A nanobody against the heme-degrading monooxygenase HmoA

The starting design was a 113-residue nanobody that sat against a largely helical patch of HmoA from Actinomycetes, using all three CDR loops and part of its framework. All structures and binding outcomes described here were computed, and none was measured.

Target sequence: MALEIALIDVVAGQEEAFEAAYREARRQLTAAGALSIRMTRGIETPTRFVLLVEWDSVETHEAFRAGEGFPIWRGLIGPHFANAPHVEHFNDVEG

Starting nanobody: QVQLQESGGGLVQAGGSLRLSCAASGNTSRINLMGWYRQAPGKEREFVAAINKGGNTFYADSVKGRFTISRDNAKNTVYLQMNSLKPEDTAVYYCASIDLDYWGQGTQVTVSS

This is the structural model for those sequences.
């Protein structure tokens, strides 16, 4: 399994619209095989969000990014981005 | 960085056709999913069509059967053939490298009745 972390800065004043767009768009992640999805909003910086998505592999996330659901996902949430999201993948550290 | 330049927009009568082009330049080696979005006055930007490196295509329901997206990987260019145009297709059309979040400046398409 791989954990995707996406750091998303949202245009000031558009945070609630971004959240609403995310609620509509998140089904594209589920349909593409996301195992879990969590969207979080910054406490210190409320315009900053972190999306956490569990995939069975990095390749599954890459297939989503190249497939039919991704244009719909990006079309809904992308208008609210202040800059390009920073995206990385992580493994669990056991113990 | 990646730059995207749209061309081919214009005024056309309902039932007519237009072909949009989008040329990509710069660091194009990482581009995979490219496509088109459109925004009509007073409306939110909506997805139109996309194509990946493998040639797989995806279309919004509102344009299926009328629009065809294609790609010339050697030229780093994506095309949108728009047939059977309707007044509701009137919008600014934006080319995008969707996975990398690069956008063109847009080209106006106006379909008169």
């Amino acid at each position: 399994m791989a954990l995707e972390i996406a750091l998303i800065d949202v245009v000031a004043g558009q945070e609630e619209a971004f959240e609403a767009a995310y609620r509509e768009a998140r089904r594209q992640l589920t349909a593409a095989g996301a195992l879990s999805i969590r969207m979080t909003r910054g406490i210190e910086t409320p315009t900053r969000f972190v999306l956490l998505v569990e995939w069975d592999s990095v390749e599954t996330h890459e297939a989503f990014r190249a497939g039919e659901g991704f244009p719909i996902w990006r079309g809904l949430i992308g208008p609210h981005f202040a800059n390009a999201p920073h995206v990385e993948h992580f493994n669990d550290v056991e113990g | 960085q990646v730059q995207l330049q749209e061309s081919g927009g214009g005024l056309v009568q309902a039932g007519g056709s237009l072909r949009l082009s989008c040329a990509a330049s710069g660091n194009t080696s990482r581009i995979n999913l490219m496509g088109w979005y459109r925004q009509a006055p007073g409306k939110e930007r909506e997805f139109v069509a996309a194509i990946n490196k493998g040639g797989n295509t995806f279309y919004a329901d509102s344009v299926k059967g009328r629009f065809t997206i294609s790609r010339d990987n050697a030229k780093n260019t994506v095309y949108l053939q728009m047939n059977s145009l309707k007044p509701e297709d009137t919008a600014v059309y934006y080319c995008a490298s969707i996975d990398l979040d690069y956008w063109g400046q847009g080209t106006q398409v106006t379909v008169s009745s």

Numbering runs sequentially along each chain, without an antibody scheme. Binder Leu33 in CDR1 and Ile98 in CDR3 rested on target Phe70 and Pro71. Target Arg74 met both the side chain and backbone of Ile98 and formed a salt bridge with binder Asp101. Hydrogen bonds joined binder Asn52 to target Ala66, and binder Asp99 to target Arg65. The binder's framework residues Tyr37 and Phe47 lay against Pro71, and its Phe58 against target Gly67 and Glu68. Each mutant was compared with the best design so far, called the parent sequence.

L100Y was computed to be unfavorable and was dropped. Leu100 in CDR3 had only grazed target Arg65, yet with tyrosine the nanobody could not be placed reliably. So light a contact does not explain the result.

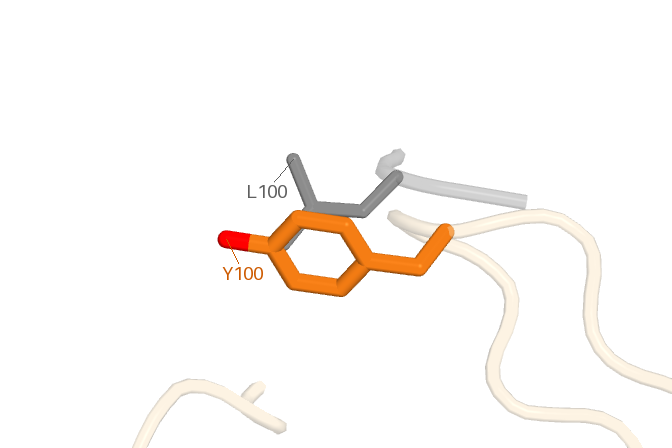
L100Y, with the old side chain gray and the new one orange; target residues, blue in close-ups, are too distant to be drawn here. These views use one predicted model apiece and draw its polar contacts as dashes; only those that persist from model to model count as bonds in the text.

N32W+I98Y was predicted to be severely damaging. Binder Asn32 had brushed target Ala66, while Ile98 had fitted against target Phe70, Pro71 and Arg74. No dependable binding mode remained. The larger rings may have crowded the interface, though neither edit was tested alone.

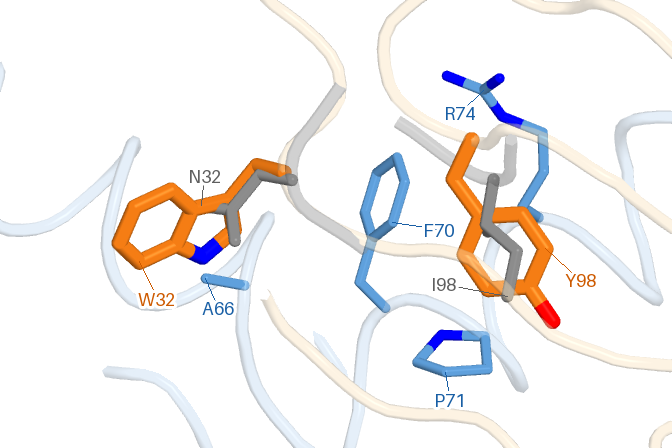
N32W+I98Y overlaid on the parent pose, with target Ala66, Phe70, Pro71 and Arg74.

The mutant L33Y+N52E+L100Y+D101E greatly underperformed in silico, and its placement was uncertain. Besides repeating L100Y, it enlarged the residue on target Phe70 and Pro71, put a charge beside the target's Ala66 backbone, and lengthened the acid paired with target Arg74. Glutamate cannot donate a hydrogen bond as asparagine can, which may have contributed.

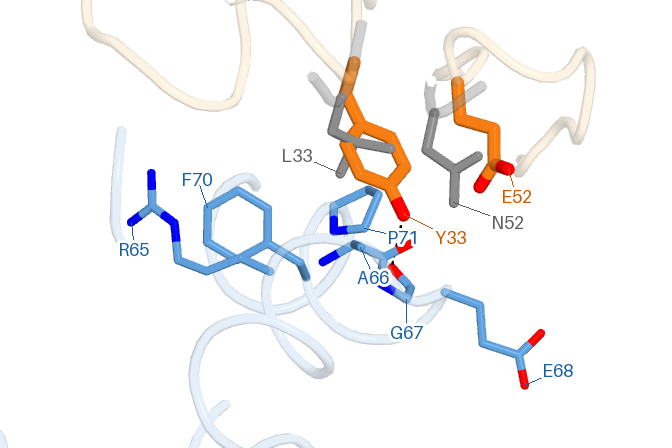
L33Y and N52E near target Arg65, Ala66, Glu68, Phe70 and Pro71.

L33W+D101M was predicted to stabilize the complex and became the parent sequence. Binder Trp33 kept the contacts with target Phe70 and Pro71 and added a hydrogen bond to the target's Arg65 backbone. Binder Met101 gave up the salt bridge but lay against target Arg74, Gly78, Phe81 and Pro85. Framework Tyr37 moved its hydrogen bond from the backbone of target Pro71 to that of Arg74 and reached Pro79. Broader nonpolar contact plausibly outweighed the lost charge pair, but the credit belongs to the edits jointly.

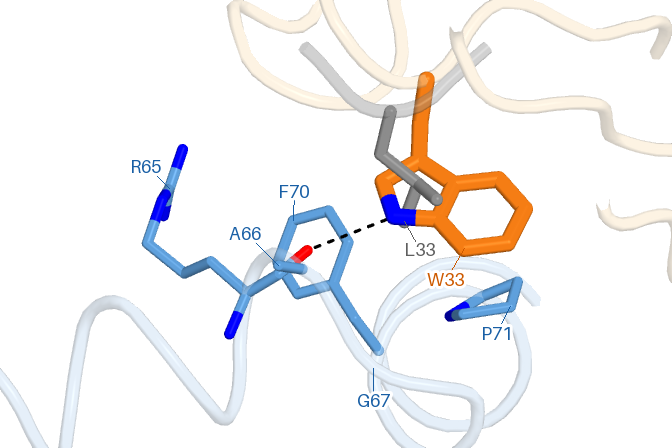
L33W beside target Arg65, Ala66, Gly67, Phe70 and Pro71.

D99T was predicted to be tolerated, with essentially no change, and was not kept. This CDR3 position bonded to target Arg65 through its backbone, which threonine preserved. New hydrogen bonds from binder Trp33 to the target backbone at Ala66 and Gly67 brought no clear benefit.

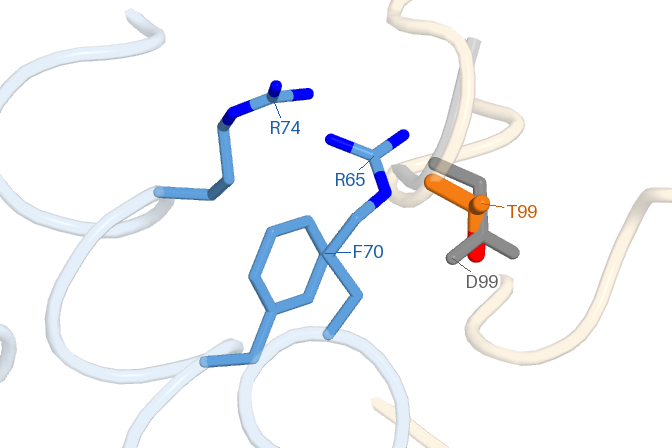
D99T with target Arg65, Phe70 and Arg74.

F58Y+I98R+D99N+L100Q was computed to be highly unfavorable and gave no trustworthy arrangement. In the parent sequence, binder Phe58 had covered target Pro71 and Ile72, and Ile98 had met target Phe70 and Arg74. An arginine so near Arg74 might be repelled, although the other edits could also be responsible.

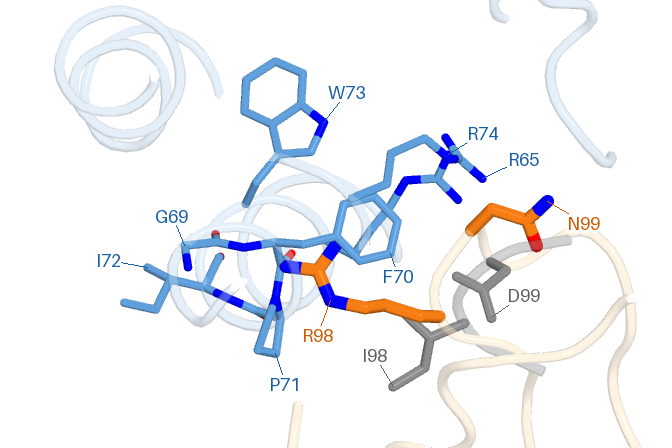
I98R and D99N overlaid on the parent pose, with target Arg65, Phe70, Pro71 and Arg74.

D99I was predicted to destabilize the complex greatly. Binder Asp99 had made a backbone hydrogen bond to target Arg65, whereas the mutant found no settled position. Since threonine, also branched, was tolerated, isoleucine's extra bulk or lack of polarity seems a likelier cause than branching.

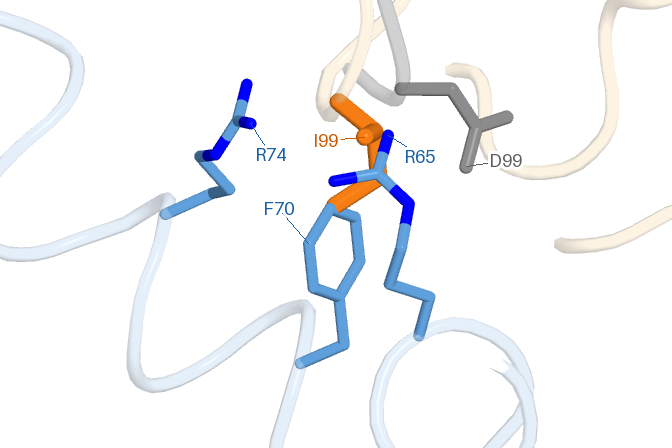
D99I overlaid on the parent pose, beside target Arg65, Phe70 and Arg74.

W33A+I98L+D99N+M101D underperformed by a wide margin in silico, leaving the binding geometry unresolved. Alanine removed the ring that had covered target Phe70 and Pro71, and aspartate replaced the methionine reaching target Phe81 and Pro85. Lost nonpolar contact is a reasonable explanation, though the edits at binder positions 98 and 99 may have added to it.

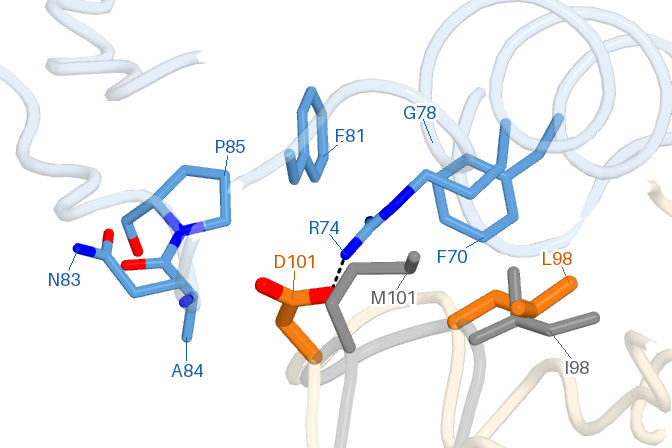
I98L and M101D with target Phe70, Arg74, Gly78, Phe81 and Pro85.

For W33P+I98L+D99G+L100W, the prediction was again severely damaging, with no reliable fit. Proline could offer neither tryptophan's broad face nor its hydrogen bond to target Arg65, and glycine may have loosened CDR3. The individual effects could not be separated.

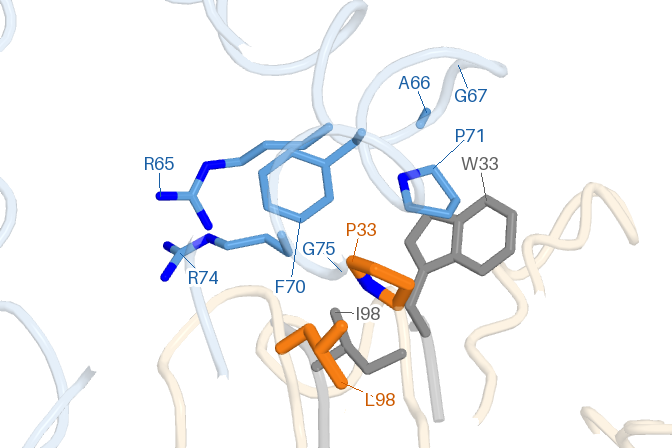
W33P and I98L near target Arg65, Phe70, Pro71 and Arg74.

N32E+N52G+D99T+L100Y was predicted to be strongly advantageous, and all four edits entered the parent sequence. Binder Glu32 settled against target Ala66, which Gly52 no longer touched steadily. The backbone of binder Thr99 bonded to target Arg74 instead of Arg65, while Tyr100 only skimmed the target. Elsewhere, binder Asn56 gained a hydrogen bond to target Glu68, and binder Arg45 and Tyr102 met target Pro79 and Ala84, respectively. Alone, in earlier backgrounds, L100Y had been unfavorable and D99T neutral, so the value of an edit may depend on its neighbors.

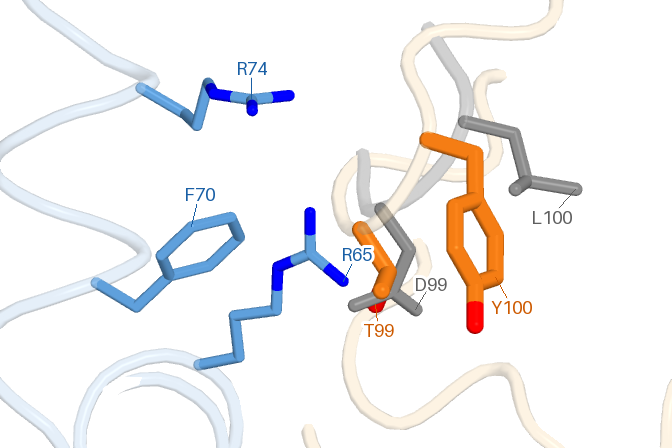
D99T and L100Y with target Arg65, Phe70 and Arg74.

R30Y+F58D was computed to be very unfavorable. In CDR1, Tyr30 lost arginine's salt bridge to target Glu62 and made no lasting contact. In CDR2, Asp58 kept target Pro71 but lost Glu68 and Ile72. Either loss could matter, as could placing an acid near Glu68.

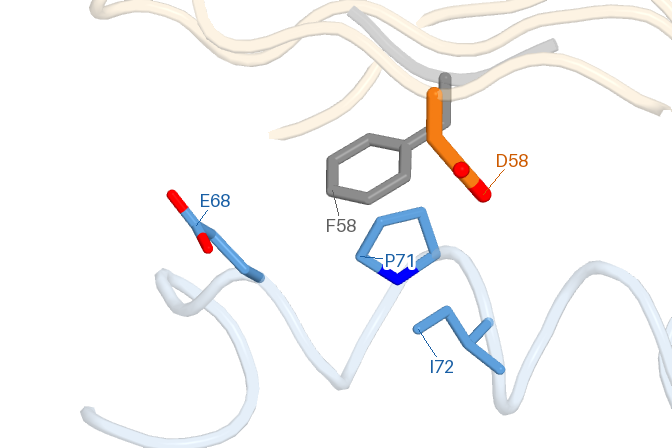
F58D beside target Glu68, Pro71 and Ile72.

T28I outperformed the parent sequence in silico and was carried forward. Neither side chain at this CDR1 position held a steady contact with the target, and binder Phe58 and Tyr102 lost touch with target Ile72 and Ala84, respectively. The contacts do not account for the gain.

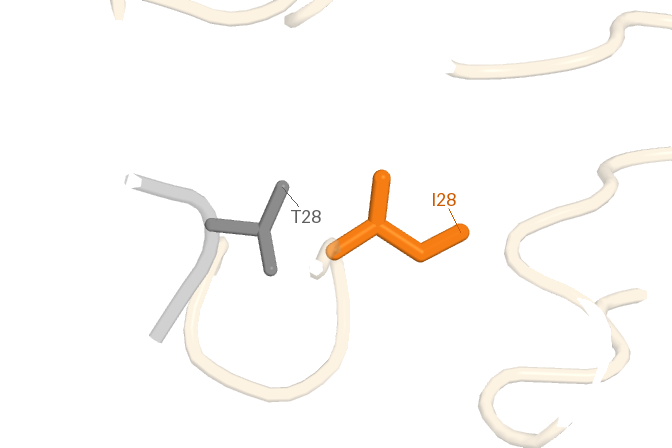
T28I, with no target residue near enough to be drawn.

W33F+A50I was predicted to destabilize the complex severely, and no convincing orientation emerged. Phenylalanine lacks the ring NH available to binder Trp33 for bonding to the target's Arg65 backbone. Isoleucine also added bulk where Ala50 in CDR2 had just reached target Pro71. Either change might explain the result.

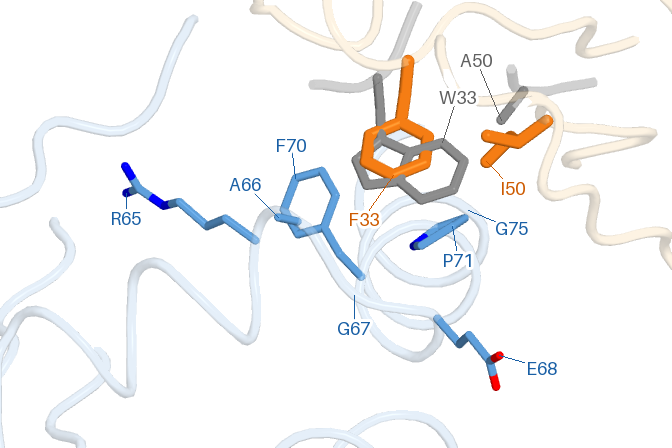
W33F+A50I with target Arg65, Glu68, Phe70, Pro71 and Gly75.

Y100W underperformed in silico. Binder Tyr100 had lightly touched target Arg65, Arg74, Ala84 and Pro85. Tryptophan pressed more firmly on Arg65, and binder Tyr102 regained Ala84, so the contacts offer no clear reason for the decline.

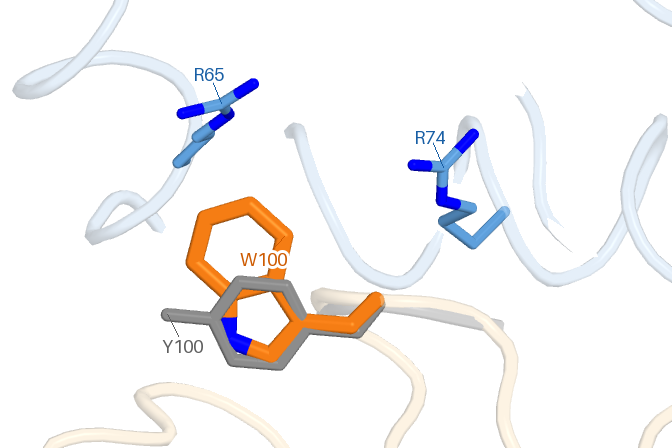
Y100W near target Arg65 and Arg74.

The mutant I98Q+T99K was computed to be strongly unfavorable. Binder Gln98 kept the backbone hydrogen bond to target Arg74 but leaned on target Phe70 instead. Binder Lys99 lost its position's bond to Arg74 and brought a positive charge close to target Arg65. Repulsion may have contributed, and new contacts elsewhere did not compensate.

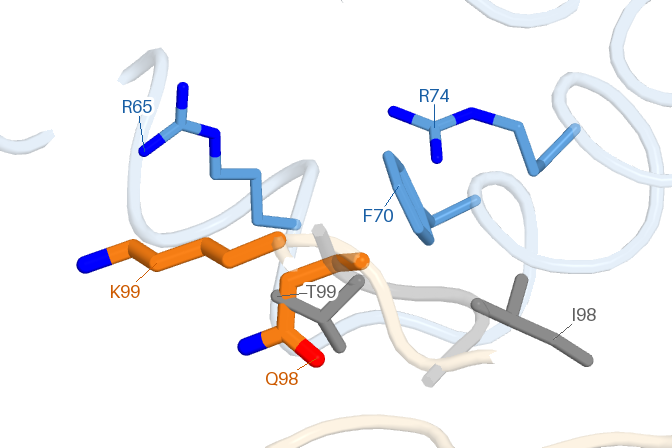
I98Q+T99K with target Arg65, Phe70 and Arg74.

W33L+Y100R was predicted to be highly damaging, and the complex could not be modelled with confidence. Leucine's side chain could not replace tryptophan's hydrogen bond to target Arg65, and arginine added positive charge where tyrosine had approached target Arg65 and Arg74. Both are plausible causes.

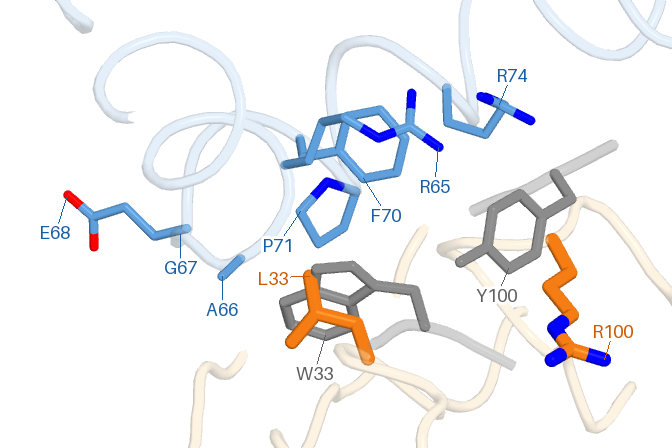
W33L+Y100R overlaid on the parent pose, with target Arg65, Phe70, Pro71 and Arg74.

The best design overall was T28I+N32E+L33W+N52G+D99T+L100Y+D101M. It far outperformed the starting design in silico, and its interface was predicted with confidence.

Final nanobody: QVQLQESGGGLVQAGGSLRLSCAASGNISRIEWMGWYRQAPGKEREFVAAIGKGGNTFYADSVKGRFTISRDNAKNTVYLQMNSLKPEDTAVYYCASITYMYWGQGTQVTVSS

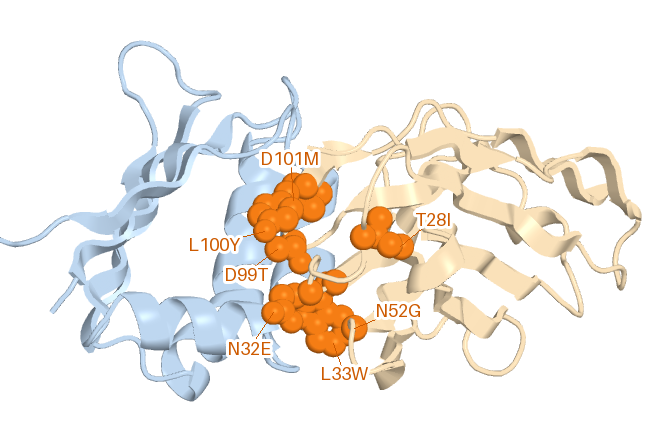
The whole final complex, with the target pale blue, the binder pale orange and side chains that differ from the start as orange spheres.

Against this target, the predictions favor a binder that covers the nonpolar surfaces around Phe70, Pro71, Phe81 and Pro85 while hydrogen bonding to the nearby backbone. At binder position 33 they favor tryptophan, which does both, together with a flexible, nonpolar methionine at 101. Binder Ile98 and Thr99 held target Arg74 through their backbones, and position 99 accepted either aspartate or threonine. Around this center, the preferred binder kept an aromatic Phe58 and a polar Asn56 at target Glu68, with framework Tyr37, Arg45 and Phe47 along the target stretch from Arg74 to Phe81. Binder Glu32, Gly52, Thr99 and Tyr100 were favored as a group, and Ile28 helped for no visible reason.

The predictions argue directly against isoleucine at binder position 99 and tryptophan in place of Tyr100. Less certainly, because the edits came in combinations, they disfavor replacing binder Trp33 or Ile98, placing an acid near target Glu68, and bringing positive charge in CDR3 toward target Arg65 and Arg74.